# Recognition of an FHA Domain by a Nanobody

The target is an FHA domain-containing protein from Microbacteriaceae.

Target sequence: MRLPPAPVSYAIRIGSGDDIPLDVPVLLGRRPTVRGLDSGVAPRLLPVPSPTQEVSGTHLRIEQSGDAAVVTDLRSTNGTVVLRPGAQAVQLRPGESAVVLAGTVVEIGDGNIIEIIAAPIGDRREEGPE

Starting nanobody, numbered sequentially rather than by an antibody scheme: QVQLVESGGGLVQAGGSLRLSCAASRRTDDLRTVAWFRQAPGKEREFVAKIFWIGGSTTYGDSVKGRFTISRDKGKNTVYLQMDSLKPEDTAVYYCAARGLSYIGPSYDDYDYWGQGTQVTVSS

The two are predicted to dock like this:
């Protein structure tokens, strides 16, 4: 029995900030809370600036599921825009999840831009597509 | 390509009201926000108000808050600016502008489409 392949590591960057790993789910919003979430892992709560309240209190979840990065709009008022590299931008429907790629940009209001980043995990090699 | 056409400008006495309209030439379901800007002679362009097309959330510039109301009618592909309690300082050319979904670059506040403008003149 062979060892499982090394996982792909995803992180996010909010604006010009530091990379934030997706080792646990991330909730972003003006005042994010864990209300009603059924998760075995406590998420990281990341408030973002929303001086004109374009961002919902708990706006979206970003998480790693296996080798995939997943963005979920949490029924935001003004929506979540996803722009994958080389693709046309889409606005997620309320509650919609989308699998995204490294280099994907997510916009949620008040100038908040989130970039999806893939990076190697320490000594481990990044797994290519199977 | 979206064309934006403003209408409803004109001359009005101070304290009066005026309603501007901004009609989009085609379907707007790929728009993110629509906004009004204004520019008086010799001054920089000033943000007036914006509305998110889908969610309807609104934002106002400090100089017009409480006096102006932005709204939209999705069925008519039209955005409105209701201007009440007008002052001579509101005299300007008013521009409608729209941002599409794909415009997420470092200039988040930049707008993709602009109308030609409509003159509003408020006399004392």

All structures and effects on binding described here are computed, not measured.

## CDR2 around target Asn78 and Gln91

The first variant has tyrosine in place of the binder's Phe52 and histidine in place of Gly55. Per the model, binding moves downward relative to the starting design, which remains the parent sequence. Phe52 rests against target Glu54 and Asn78, while Gly55 grazes Thr77 and Asn78. The larger side chains may crowd this patch, but the variant cannot be placed reliably on the target, so its contacts offer no explanation.

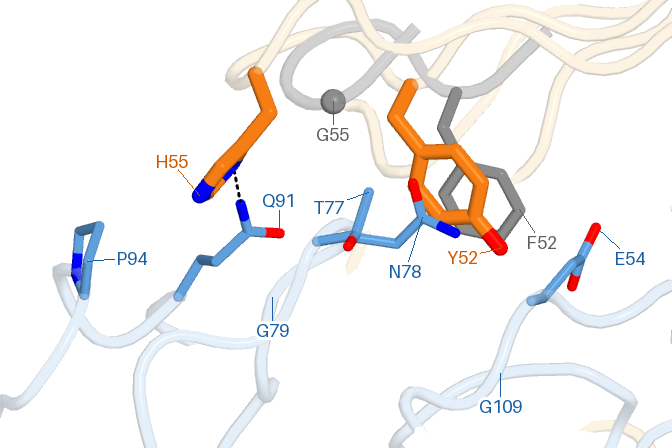
Tyrosine in place of Phe52 and histidine in place of Gly55 near target Glu54, Thr77 and Asn78, with old side chains gray, new ones orange and target residues blue. Only one of the repeated predictions is pictured each time, with dashes for its possible hydrogen bonds; the text follows the consensus of the predictions, so the two can differ.

Serine in place of Gly55 seems to enhance predicted affinity. Where glycine only skims the surface, serine forms a hydrogen bond to target Asn78, although binder Tyr108 loses its bond to target Glu107. The benefit may come from the new bond, or simply from having a small side chain where flexible glycine stood. Ser55 is carried forward.

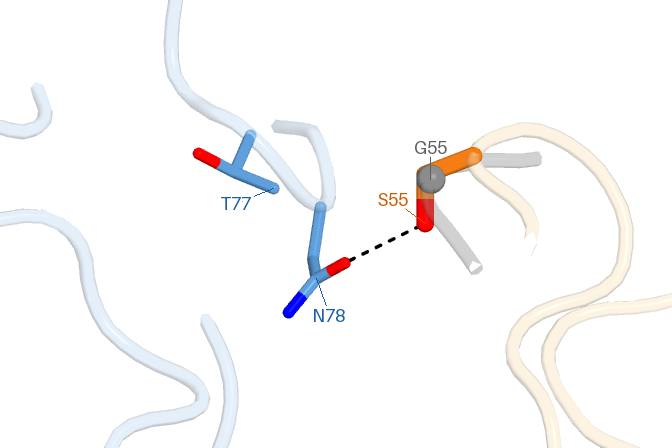
Serine in place of Gly55, beside target Thr77 and Asn78.

For asparagine in place of Phe52 with serine in place of Pro106, the predicted verdict is strongly unfavorable. Asn52 bonds to the backbone of target Asn78 but gives up the ring's packing, and Ser106 only brushes target Gly111 and Ile113. Despite new contacts elsewhere, binder Ser55 and Ser57 both lose their bonds to Asn78, and Arg32 its bond to target Gln91. A bulky nonpolar residue at 52 may help hold its neighbors in position. Neither substitution is kept.

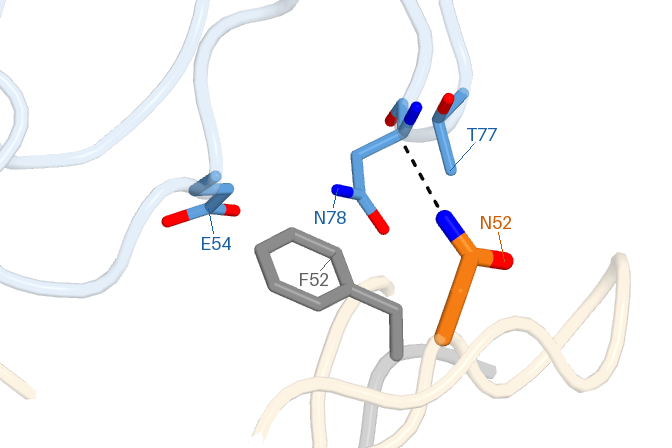
Asparagine in place of Phe52, with target Glu54, Thr77 and Asn78.

With asparagine in place of Ile54 and serine in place of Gly100, modelled association is favored over the parent sequence. Ile54 hardly reaches target Gln91, whereas Asn54 lies against it and forms a hydrogen bond. Position 100 makes no lasting contact in either form, so the polar match at 54 is the likelier cause, though it is not isolated. Both substitutions are kept.

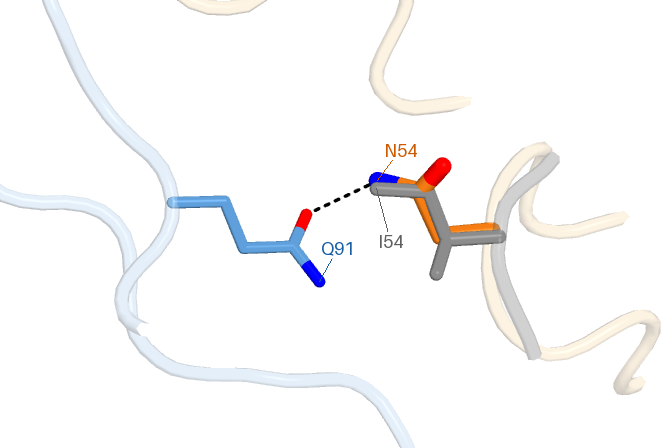
Asparagine in place of Ile54, beside target Gln91.

## CDR2 and CDR3 across the target's loops and strands

Together, leucine in place of Ser55, isoleucine in place of Ser102 and asparagine in place of Tyr108 are predicted to be highly detrimental to binding. Leu55 touches target Asn78 but has no hydroxyl to bond with it. Asn108 scarcely reaches target Asp110 and Gly111, which the tyrosine covered, and position 102 stays marginal. These losses plausibly outweigh a new salt bridge from binder Arg99 to target Glu107. The parent sequence stands.

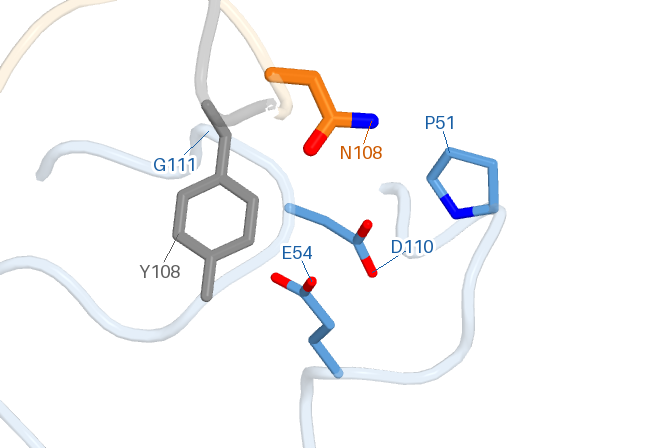
Asparagine in place of Tyr108 near target Glu54, Asp110 and Gly111, with the old binder laid onto the new pose.

With methionine in place of Phe52, serine in place of Gly105 and asparagine in place of Asp112, computed affinity is improved. Methionine preserves the packing against target Glu54 and Asn78, Ser105 lightly meets target Gly111 and Ile113, and Asn112 stays off the interface. Binder Lys50 gains a hydrogen bond to target Thr52 and packing against Glu54, while Pro106 settles onto target Ile113. The benefit may therefore be indirect, and no single substitution can claim it. All three enter the parent sequence.

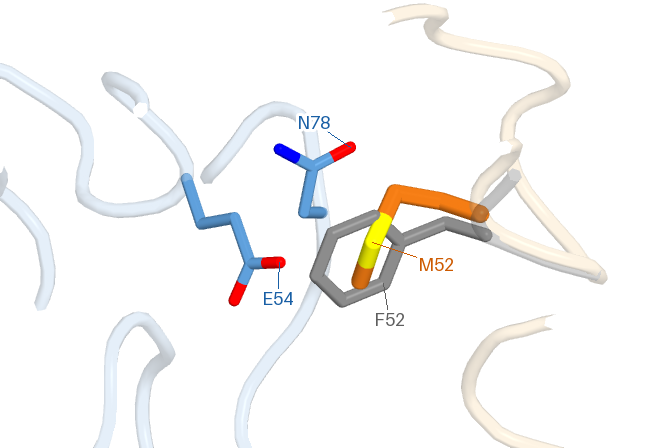
Methionine in place of Phe52, with target Glu54 and Asn78.

Per the model, binding moves sharply downward with phenylalanine in place of Leu101 and leucine in place of Ile104. Position 101 shifts from target Ala89 and Val90 to Val81 and Gln91, and position 104 trades target Ile113 for Leu83. Binder Pro106 also leaves Ile113, and Arg32 loses hydrogen bonds to target Gly79 and Gln91. Both replacements are hydrophobic, which suggests that this largely nonpolar surface also selects for shape. The pair is discarded.

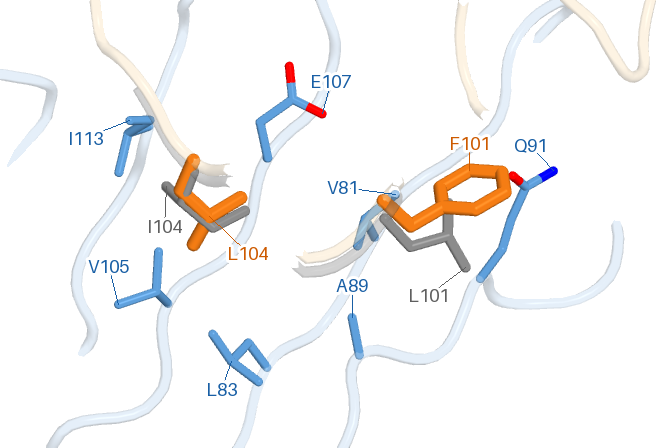
Phenylalanine in place of Leu101 and leucine in place of Ile104, among target Val81, Leu83, Ala89, Val105 and Ile113.

Phenylalanine in place of Met52, glutamine in place of Thr59 and arginine in place of Pro106 seem to leave predicted affinity intact. Phenylalanine covers the same residues as methionine, and Gln59 hydrogen-bonds to target Thr52 and Glu54, where threonine made only glancing contact with Thr52. However, Arg106 gives up the packing on target Ile113, and binder Lys50 and Arg32 lose their bonds to Thr52 and Gly79, respectively. Gains and losses may cancel, and the parent sequence is unchanged.

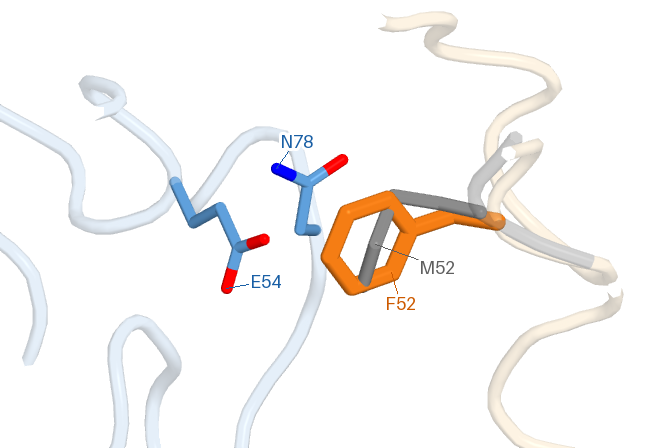
Phenylalanine in place of Met52, with target Glu54 and Asn78.

For tryptophan in place of Tyr108 with leucine in place of Asp109, the predicted verdict is favorable. Tryptophan keeps tyrosine's packing against target Thr52 and Asp110, though not Pro51, and position 109 has no stable contact before or after. Binder Ser55 gains packing on target Asn78, while Arg32 loses its bond to the Gly79 backbone. These contacts do not clearly explain the gain; a broader ring, or one fewer negative charge near an acidic surface, might contribute. Both substitutions are carried forward.

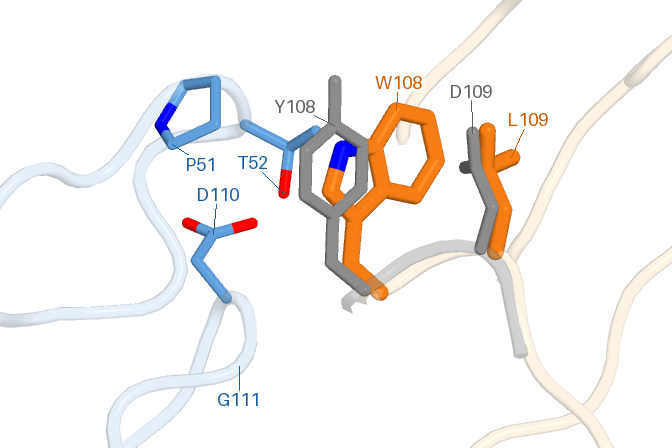
Tryptophan in place of Tyr108 and leucine in place of Asp109, with target Pro51, Thr52, Asp110 and Gly111.

## The polar contacts at target Gln91, Glu54 and Asn78

With serine in place of Asn54, modelled association is on par with the parent sequence. The hydroxyl takes over the amide's hydrogen bond to target Gln91, although neighboring Ser55 loses its packing on target Asn78. Either small polar side chain appears adequate, and Asn54 stays.

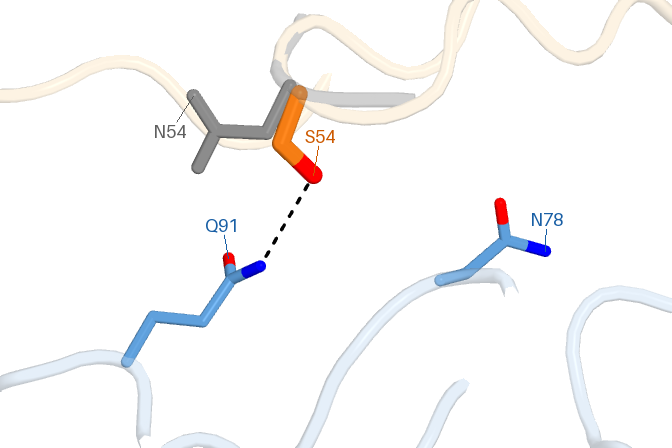
Serine in place of Asn54, with target Asn78 and Gln91.

Arginine in place of Lys50, combined with tyrosine in place of Pro106, is predicted to be detrimental to binding. Lysine forms salt bridges with both Glu54 and Asp110 of the target; arginine keeps the Glu54 bridge and the bond to Thr52 but misses Asp110. Tyr106 lies on target Ile113 as proline does, while binder Ile104 loses contact with target Glu107. The exact placement of the positive charge may matter, though the tyrosine could share the blame. Neither is adopted.

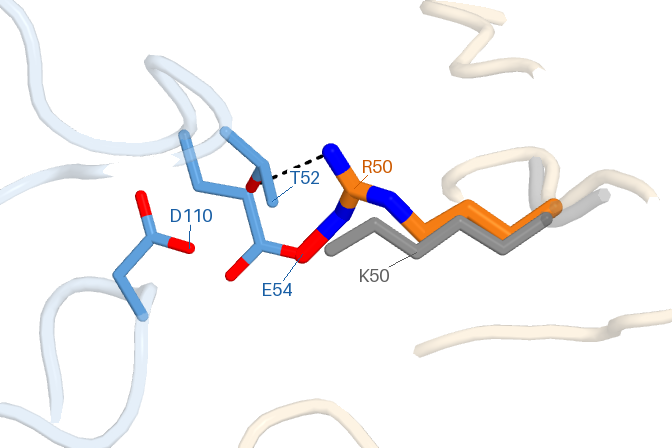
Arginine in place of Lys50, with target Thr52, Glu54 and Asp110.

With threonine in place of Asn54 and alanine in place of Ser55, computed affinity is retained. The hydrogen bonds to target Gln91 and Asn78 both give way to faint contacts, so the contacts alone do not explain the result. Compact size may count for more at these positions than either bond. The parent sequence is kept.

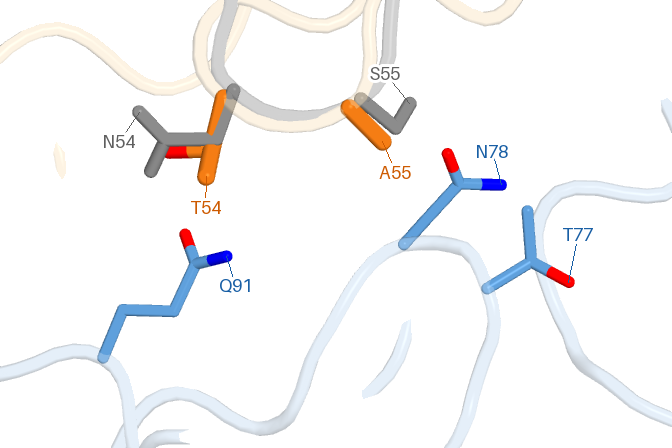
Threonine in place of Asn54 and alanine in place of Ser55, with target Thr77, Asn78 and Gln91.

## Around target Ile113, Asn78 and Glu107

Per the model, binding moves downward with proline in place of Ser105. Serine's light touch on target Gly111 and Ile113 disappears, binder Pro106 leaves Ile113, and Ile104 exchanges target Glu107 for Leu83. Proline restricts the backbone and probably reshapes this stretch of CDR3, displacing the neighbors that do the packing. Ser105 stays.

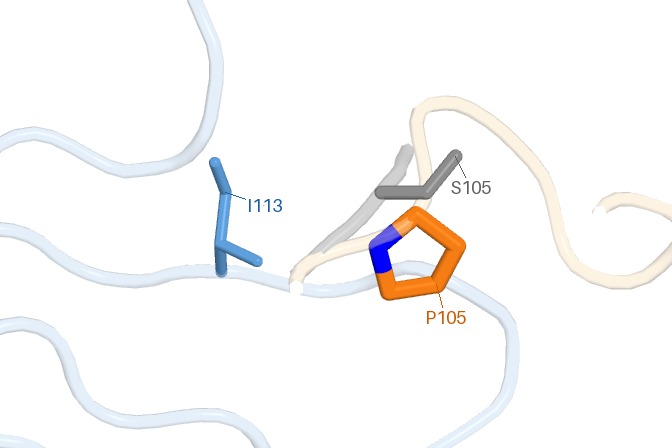
Proline in place of Ser105, near target Ile113.

Tyrosine in place of Thr28 with glutamine in place of Met52 seems to diminish predicted affinity. Position 28 has no lasting contact either way. Gln52 keeps methionine's packing and adds a hydrogen bond to target Glu54, but binder Ser55 loses packing on Asn78, and Leu101 on target Val81 and Ala89. Burying a polar amide may cost more than its bond repays, as may also be true of asparagine here. Both substitutions are dropped.

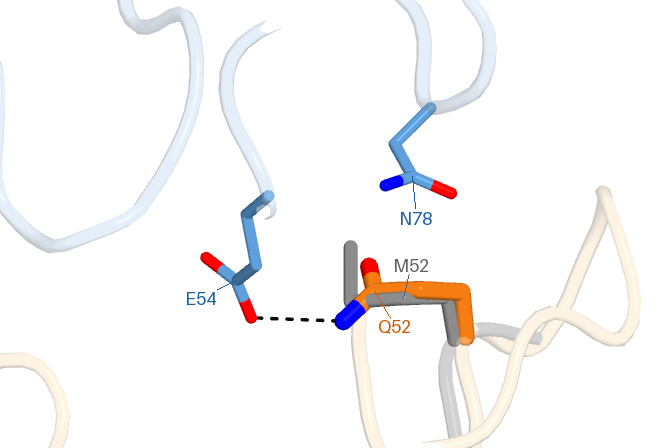
Glutamine in place of Met52, with target Glu54 and Asn78.

For phenylalanine in place of Arg32 with threonine in place of Trp108, the predicted verdict is strongly unfavorable. In the parent sequence, Arg32 of CDR1 pairs with target Glu107, bonds to the Asn78 backbone and lies against Val81, while Trp108 covers target Thr52 and Asp110. The variant yields no dependable binding geometry, so its contacts are unknown. Losing both the charge and the broad ring is a plausible cause, and the parent sequence stands.

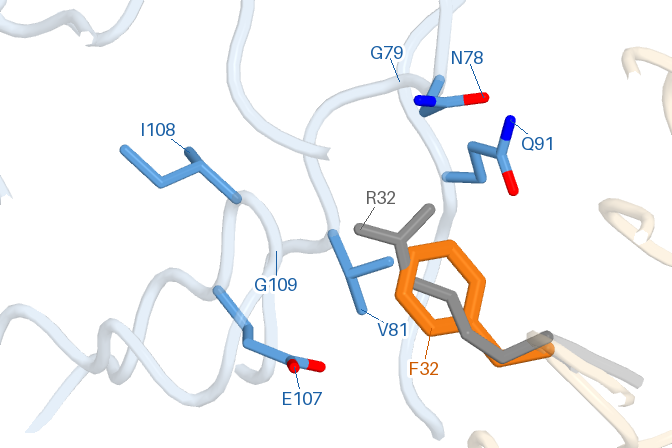
Phenylalanine in place of Arg32, with target Asn78, Val81, Gln91 and Glu107.

## The interface as a whole

The best design is the variant that introduces Trp108 and Leu109, and it also carries Met52, Asn54, Ser55, Ser100, Ser105 and Asn112. It is predicted to bind far better than the starting nanobody, through a confidently modelled interface.

Final sequence: QVQLVESGGGLVQAGGSLRLSCAASRRTDDLRTVAWFRQAPGKEREFVAKIMWNSGSTTYGDSVKGRFTISRDKGKNTVYLQMDSLKPEDTAVYYCAARSLSYISPSWLDYNYWGQGTQVTVSS

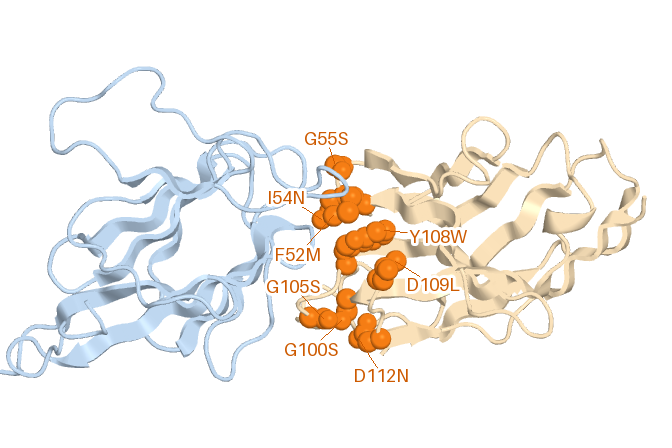
The final complex, with the target pale blue, the binder pale orange and side chains that differ from the start as orange spheres.

The predictions favor a binder that meets the target's acidic residues with well-placed positive charges: Arg32 for Glu107, and Lys50 for Glu54 and Asp110. In CDR2 they favor nonpolar methionine or phenylalanine at 52 and compact residues at 54 and 55, whose hydrogen bonds appear dispensable, alongside Ser57 bonded to target Asn78. In CDR3 they favor Leu101, Ile104 and Pro106 on the hydrophobic surface around target Val81, Val105 and Ile113, and a large aromatic residue at 108 over target Thr52 and Asp110.

The predictions disfavor proline at 105. Less certainly, since these substitutions come only in combinations, they also disfavor polar side chains at 52, bulky ones at 55, small ones at 108, reshaped hydrophobic residues at 101 and 104, and the replacement of Arg32 or Lys50.